The target is a DUF5318 domain-containing protein from Actinomycetota.

Target sequence: MDYRLLREATLAGVRAGRIPRSDACDAHPELLRAARSYSEKTAEPCPLCGEGLLALVRYVFGPRLPPSGRCVATTGDWERIRRRKGDFTCYVVEVCPDCSWNHLRSRFGVAGCG

Starting binder sequence: QSAMARFSKEFPLVLRPYLPSRAYNIFIIMMDQLKRNGYGEEDFLKDDKGFDVDGVNPDNVMEGMEKMKKVMKKHHPEQFKKFMELLQ

The predicted pose of the binder on its target:
């Protein structure tokens, strides 16, 4: 699942003045902390500020995981997920650590083996 | 085609200008979780307030959001509570 169309609509709205920049650059402090220290770093510049590089923060949902999702970044994190019974969903959020831009990027399924 | 699937196509686009991204992303995830788990489909079809799941527009989008919150609270109360706390 790709959230590109929703992301581009958000960007168009901000650039046109229909969405306040402060409404798009409002990442929760916990998300910013994850973006800085528990994320995949990319070389992609932030689409709004152009100065920060986007970080990808991943949250996994599924059986016996926290209701708000489990933040995963390392090979060990993924091994723990794959060892569980059930089906899991990972949501990927792009975050600019500089201006607090944040938006869903993608979603994919993760099958555990038990 | 399920009503949840049809609703999920239009609702995010109409909702976008009314929420900051923090809240918007949370509601998109909530809707996706309901859709994937198949919960709340019958509740989504029953709308005694005139909400039309096929005709989401600026005049009724907030009712759609409240309906989705009710369905999430009914079927995933702990997850709903945590998501509402993150909006704080």
């Amino acid at each position: 699942m790709d959230y590109r169309l929703l992301r581009e609509a958000t960007l168009a709205g901000v650039r046109a003045g229909r969405i306040p920049r402060s409404d798009a650059c409002d990442a929760h402090p916990e998300l910013l902390r994850a973006a800085r220290s528990y994320s995949e770093k990319t070389a992609e510049p932030c689409p709004l500020c152009g100065e920060g590089l986007l970080a990808l923060v991943r949250y996994v949902f599924g059986p016996r995981l926290p209701p708000s999702g489990r933040c995963v970044a390392t090979t060990g994190d993924w091994e723990r997920i794959r060892r569980r019974k059930g089906d899991f969903t990972c949501y990927v959020v792009e975050v600019c650590p500089d201006c607090s831009w944040n938006h869903l990027r993608s979603r994919f399924g993760v099958a555990g083996c038990g | 085609q399920s009503a949840m699937a049809r609703f999920s196509k239009e609702f995010p686009l109409v909702l976008r200008p009314y929420l900051p991204s923090r809240a918007y992303n949370i509601f998109i995830i909530m809707m996706d979780q309901l859709k994937r788990n198949g919960y709340g489909e019958e509740d989504f079809l029953k709308d005694d307030k005139g909400f039309d799941v096929d005709g989401v527009n600026p005049d009724n989008v907030m009712e759609g959001m409240e309906k989705m919150k009710k369905v999430m609270k009914k079927h995933h109360p702990e997850q709903f509570k945590k998501f509402m706390e993150l909006l704080q």

All structures and outcomes here are computed predictions, and none has been tested by experiment.

Round 1 swaps Phe83Asn in the binder's fifth helix, and predicted binding remains comparable. Phe83 rests against target Phe61, whereas the smaller, polar asparagine only grazes target Pro67 and Ser68. Binder Gln79 also loses its hydrogen bond to the backbone of target Pro67. Neither lost contact seems essential, and the parent sequence stays unchanged.

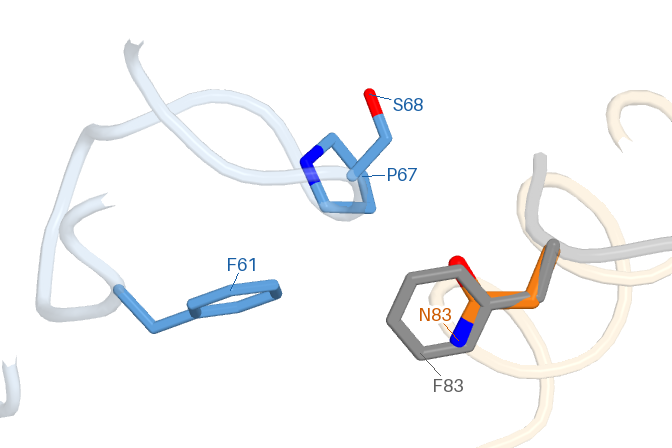
Phe83Asn beside target Phe61, Pro67 and Ser68, with the old side chain in gray, the new one in orange and target residues in blue. In every panel, a dashed line is a polar contact in that particular model; only those that persist from model to model count as bonds in the text.

Round 2 makes the swap Gln33Thr in the second helix, and the binder's modelled hold becomes far looser. Gln33 lies against target strand residues Phe61 and Tyr91 and hydrogen-bonds to the tyrosine. The variant cannot be placed on the target with confidence. Threonine may be too short to reach these residues, and its branching near the backbone suits a helix less well.

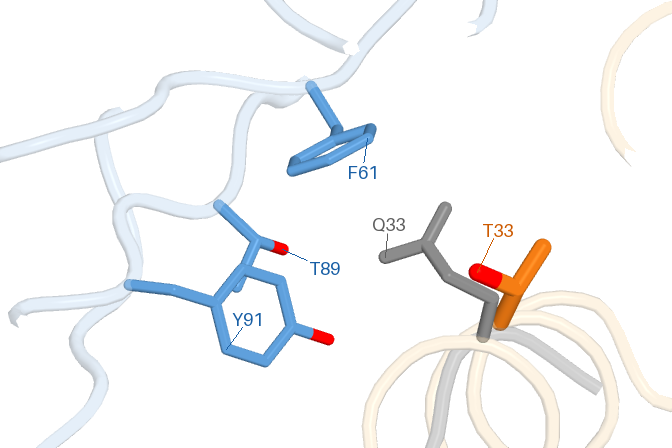
Gln33Thr with target Phe61, Thr89 and Tyr91.

With Pro17Tyr in round 3, the binder is expected to bind less strongly. Pro17, in the first helix, only brushes target Ile19, while tyrosine lies against both Arg18 and Ile19 of that target loop. The added contact does not pay off, perhaps because proline helps set the local backbone shape. The swap is dropped.

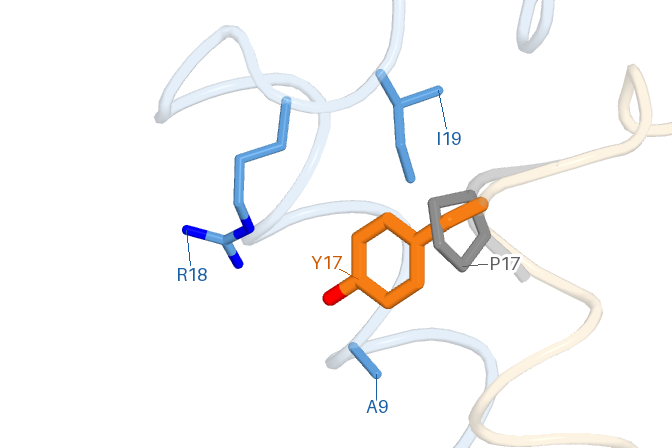
Pro17Tyr near target Ala9, Arg18 and Ile19.

Round 4 introduces Lys82Tyr, which makes the binder a tighter predicted partner. This fifth-helix side chain trades target Pro67 for neighbouring Ser68. Elsewhere, binder Arg22, Ile28 and Gln79 gain contact with target Asp26, Leu6 and Phe61 respectively, while binder Gln33 and Phe83 leave target Phe61. The benefit may come from this wider resettling as much as from the ring itself. The variant becomes the parent sequence.

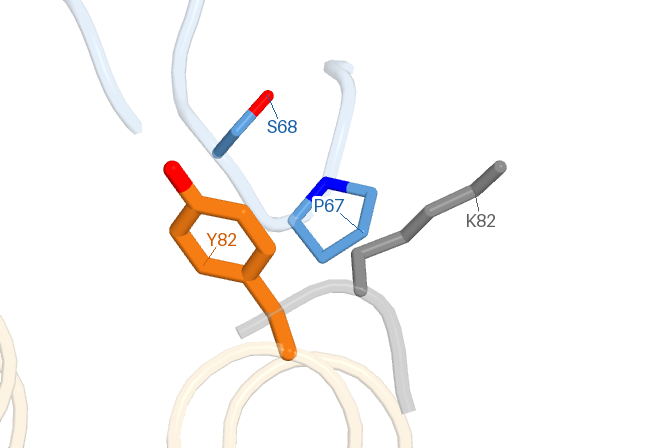
Lys82Tyr beside target Pro67 and Ser68.

Round 5 pairs Arg36Gln with Gln79Met, and the model suggests that affinity stays about where it was. Binder Gln36 keeps the hydrogen bond to target Thr89, adds one to target Tyr91 and removes a positive charge near target Arg107. Binder Met79 keeps target Phe61 but loses Pro67, and binder Tyr82 leaves target Ser68. Gains and losses may cancel, but neither swap is tested alone, and neither is kept.

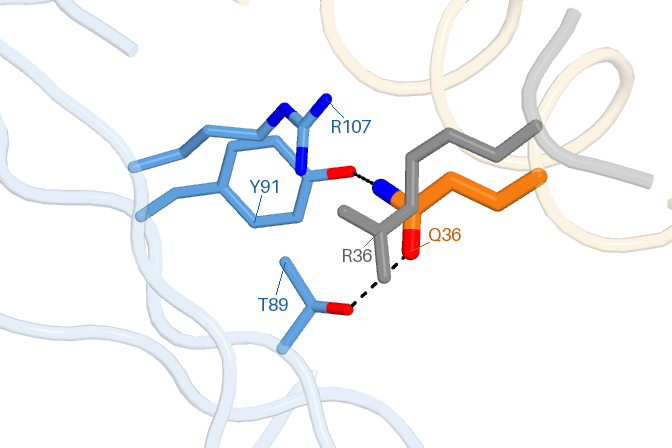
Arg36Gln with target Thr89, Tyr91 and Arg107.

After Ile28Leu in round 6, predicted binding deteriorates. Either side chain reaches from the second helix to target Tyr3, Leu6 and Leu104, and the variant even gains contacts elsewhere, including binder Phe83 with target Phe61. The contacts do not explain the decline, and the parent sequence keeps isoleucine.

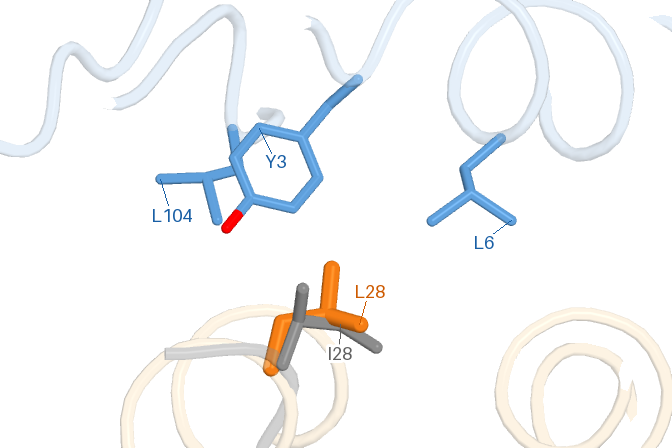
Ile28Leu among target Tyr3, Leu6 and Leu104.

The swap in round 7 is Asp32Ile, and the computed hold on the target is far looser. Asp32, on the second helix, hydrogen-bonds to target Tyr91 and forms a salt bridge with target Arg107. Isoleucine can do neither, and the variant yields no reliable bound arrangement. This part of the target probably needs a polar, negatively charged partner, so aspartate stays.

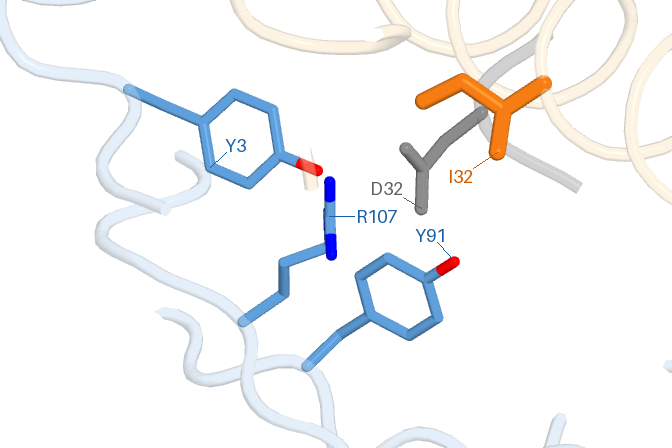
Asp32Ile, with the variant laid onto the earlier design's pose, near target Tyr3, Tyr91 and Arg107.

Edited by Ile29Leu in round 8, the binder is predicted to bind far less strongly. Ile29, in the second helix, fits against target Phe61, Tyr91 and Leu104. Leucine keeps the latter two but loses Phe61, and neighbouring binder Ile28 loses target Leu6. Since the two side chains match in size and are both hydrophobic, the patch appears sensitive to where the chain branches. The swap is set aside.

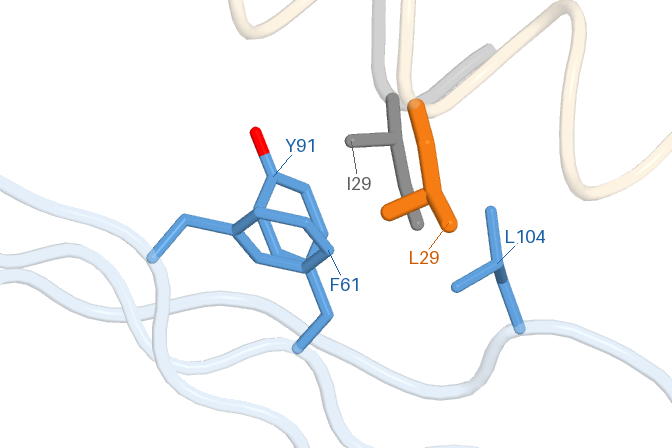
Ile29Leu with target Phe61, Tyr91 and Leu104.

Round 9 puts Pro17Asp into the parent sequence, giving the target a far looser modelled partner. Like proline, aspartate only skims target Arg18 and Ile19, and no salt bridge to the arginine appears. Binder Arg22 and Ile28 lose their packing against target Asp26 and Leu6 respectively. With two very different replacements faring worse, the loss of proline's backbone constraint is a plausible common cause, and Pro17 stays.

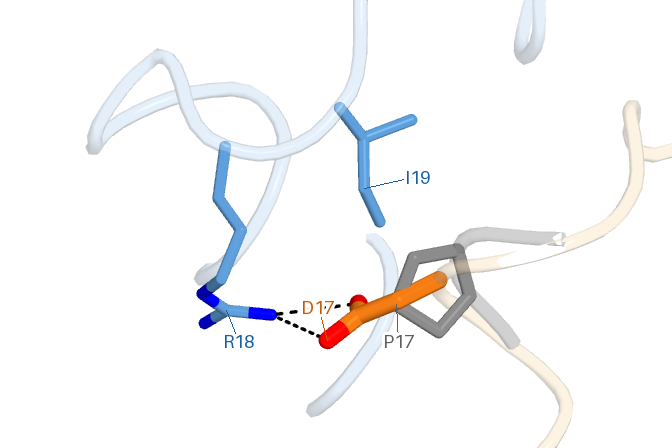
Pro17Asp beside target Arg18 and Ile19.

In round 10, the model suggests that Tyr24Phe leaves affinity far lower than before. Tyr24, in the second helix, lightly touches target Leu6 and His103. Phenylalanine sits more firmly on Leu6, but binder Ile28 loses that same contact, and binder Ser21 loses its backbone hydrogen bond to target Asp26. The hydroxyl may help position the helix, although it makes no evident hydrogen bond to the target. Tyrosine is retained.

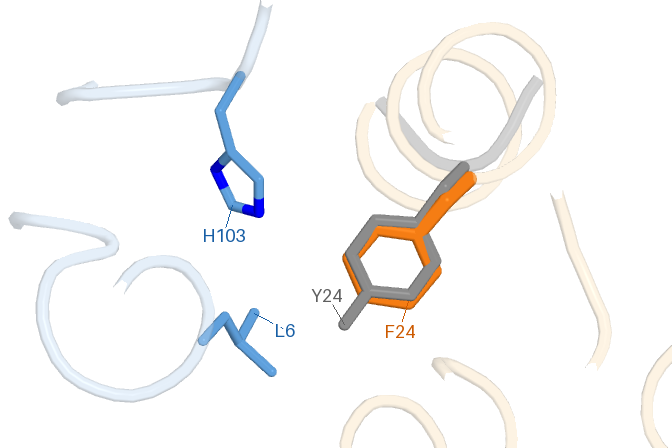
Tyr24Phe with target Leu6 and His103.

Predicted binding after Tyr82Thr, the swap in round 11, deteriorates. Threonine still meets target Ser68, but binder Gln79 loses the contact with target Phe61 that arrived with Tyr82. The small, branched residue may support the fifth helix less well than tyrosine does. The parent sequence is unchanged.

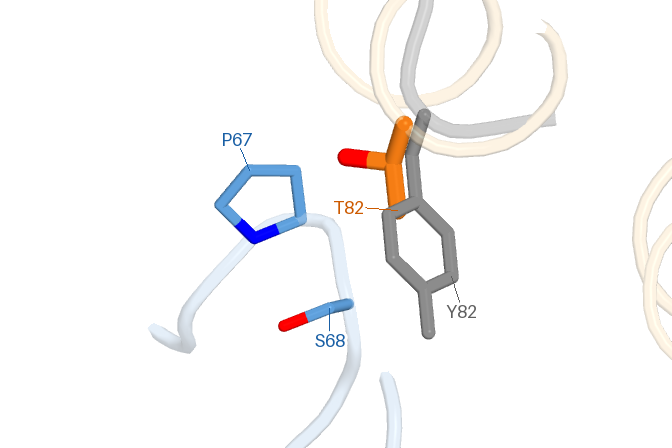
Tyr82Thr beside target Pro67 and Ser68.

Round 12 tries Arg22Pro, and the modelled hold becomes far looser. Near the start of the second helix, Arg22 hydrogen-bonds through its backbone to target Asp26 and lies against target Asp26 and His28. With proline the binder shifts, bringing this position to target Tyr59, Ser68, Gly69 and Arg70 and breaking the hydrogen bond from binder Arg16 to target Thr10. Proline has no backbone amide hydrogen to donate, which probably undoes the anchor at target Asp26. Arginine stays.

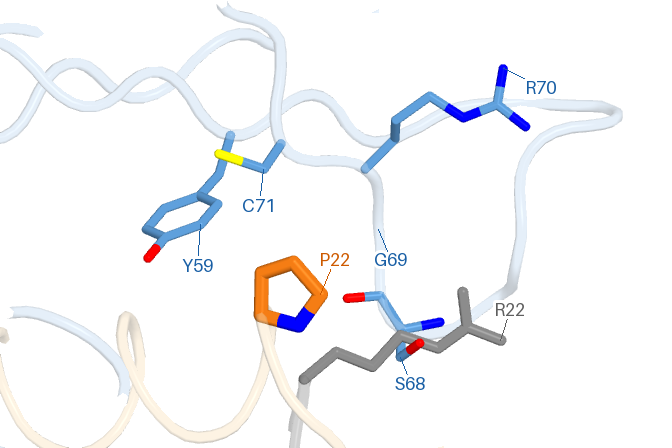
Arg22Pro, with the old binder laid onto the new pose, near target Tyr59, Ser68, Gly69, Arg70 and Cys71.

With Ile29Leu and Tyr82Met together in round 13, the binder is expected to bind far less strongly. In the parent sequence, Ile29 covers target Phe61, Tyr91 and Leu104, and Tyr82 meets target Ser68. The variant's placement is too uncertain to assign contacts. Ile29Leu is damaging alone and could account for the result, so methionine's effect remains unknown. Both swaps are dropped.

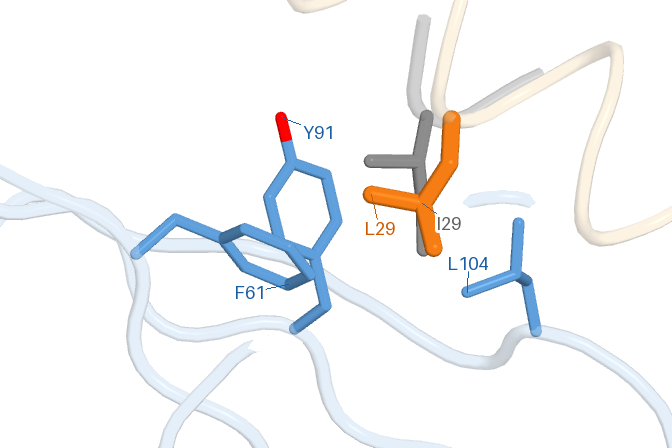
Ile29Leu near target Phe61, Tyr91 and Leu104.

Round 14 introduces His76Leu, and the target gains a tighter predicted partner. Position 76 lies in a binder loop, where neither residue keeps a consistent contact with the target, so direct contacts offer no explanation. Leucine might steady the binder's own fold near the fifth helix. The swap joins Tyr82 in the parent sequence.

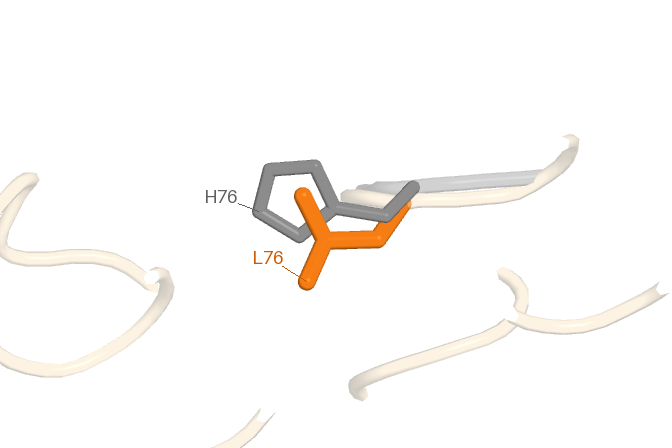
His76Leu, with no target residue close enough to be drawn.

Round 15 applies Ile28Leu to this new parent sequence, and the model puts affinity about where it was. Leucine again preserves the contacts with target Tyr3, Leu6 and Leu104, while binder Arg36 gains contact with target Arg107. The cost of this swap seems to depend on the surrounding sequence, but it helps in neither setting and is not carried forward.

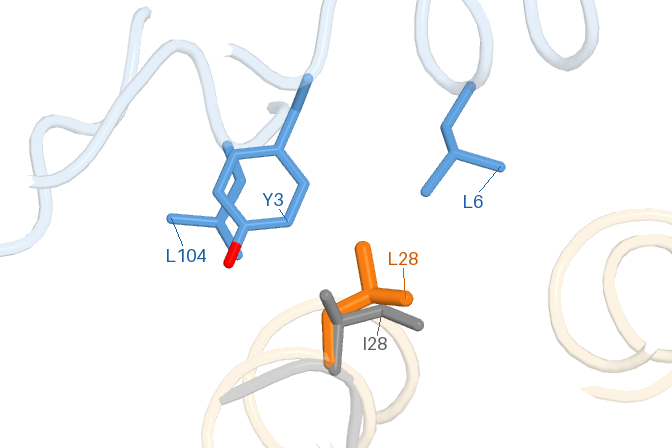
Ile28Leu beside target Tyr3, Leu6 and Leu104.

Round 16 combines Asp48Met with Tyr82Lys, and predicted binding improves. Position 48, in the binder's third helix, has no stable target contact before or after, and lysine at 82 meets target Pro67 and Ser68, as tyrosine does in this parent sequence. Binder Gln33 regains packing against target Phe61 and Tyr91, and binder Gln79 again hydrogen-bonds to the backbone of target Pro67. Methionine may act through the binder's fold, but neither swap can be credited separately, particularly as tyrosine outperforms lysine in round 4. Both are kept.

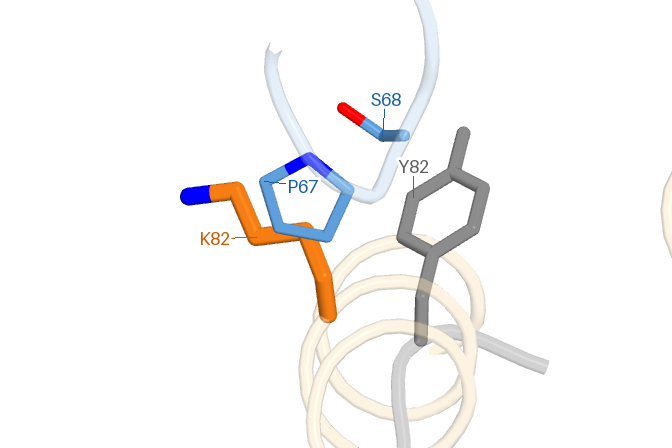
Tyr82Lys beside target Pro67 and Ser68.

The best design overall is the one from round 16: QSAMARFSKEFPLVLRPYLPSRAYNIFIIMMDQLKRNGYGEEDFLKDMKGFDVDGVNPDNVMEGMEKMKKVMKKHLPEQFKKFMELLQ

It ranks far above the starting binder, and its interface is predicted with confidence. With lysine back at 82, it differs from the start only by Asp48Met and His76Leu, neither of which steadily touches the target.

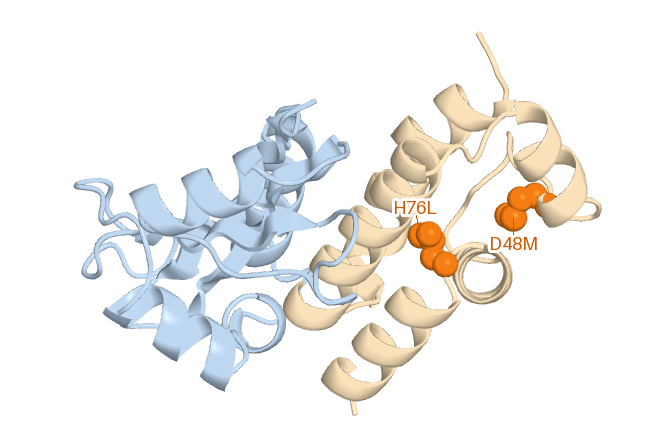
The whole final complex, with the target in pale blue, the binder in pale orange and side chains that differ from the start as orange spheres.

Against this target, the predictions favor a binder whose second helix carries the interface. Binder Ile28 and Ile29 supply hydrophobic side chains for target Tyr3, Leu6, Phe61, Tyr91 and Leu104, with isoleucine strongly preferred over leucine at 29. Beside them, position 32 calls for a carboxylate to meet target Tyr91 and Arg107, and 33 for a long polar side chain that reaches target Tyr91. The backbone at binder Ser21 and Arg22 should remain free to hydrogen-bond with target Asp26. Binder Asn25 hydrogen-bonds to target Asn102 and Leu104, binder Arg16 to target Thr10, and binder Pro12 and Leu13 cover target Leu6, though no swap tests these positions.

The fifth helix appears more tolerant, accepting asparagine at 83 and either lysine or tyrosine at 82, and swaps away from the interface, such as His76Leu, can help. The predictions favor keeping binder Pro17 and Tyr24 despite their light contacts, and avoiding proline at 22, leucine at 29, isoleucine at 32 and threonine at 33 or 82.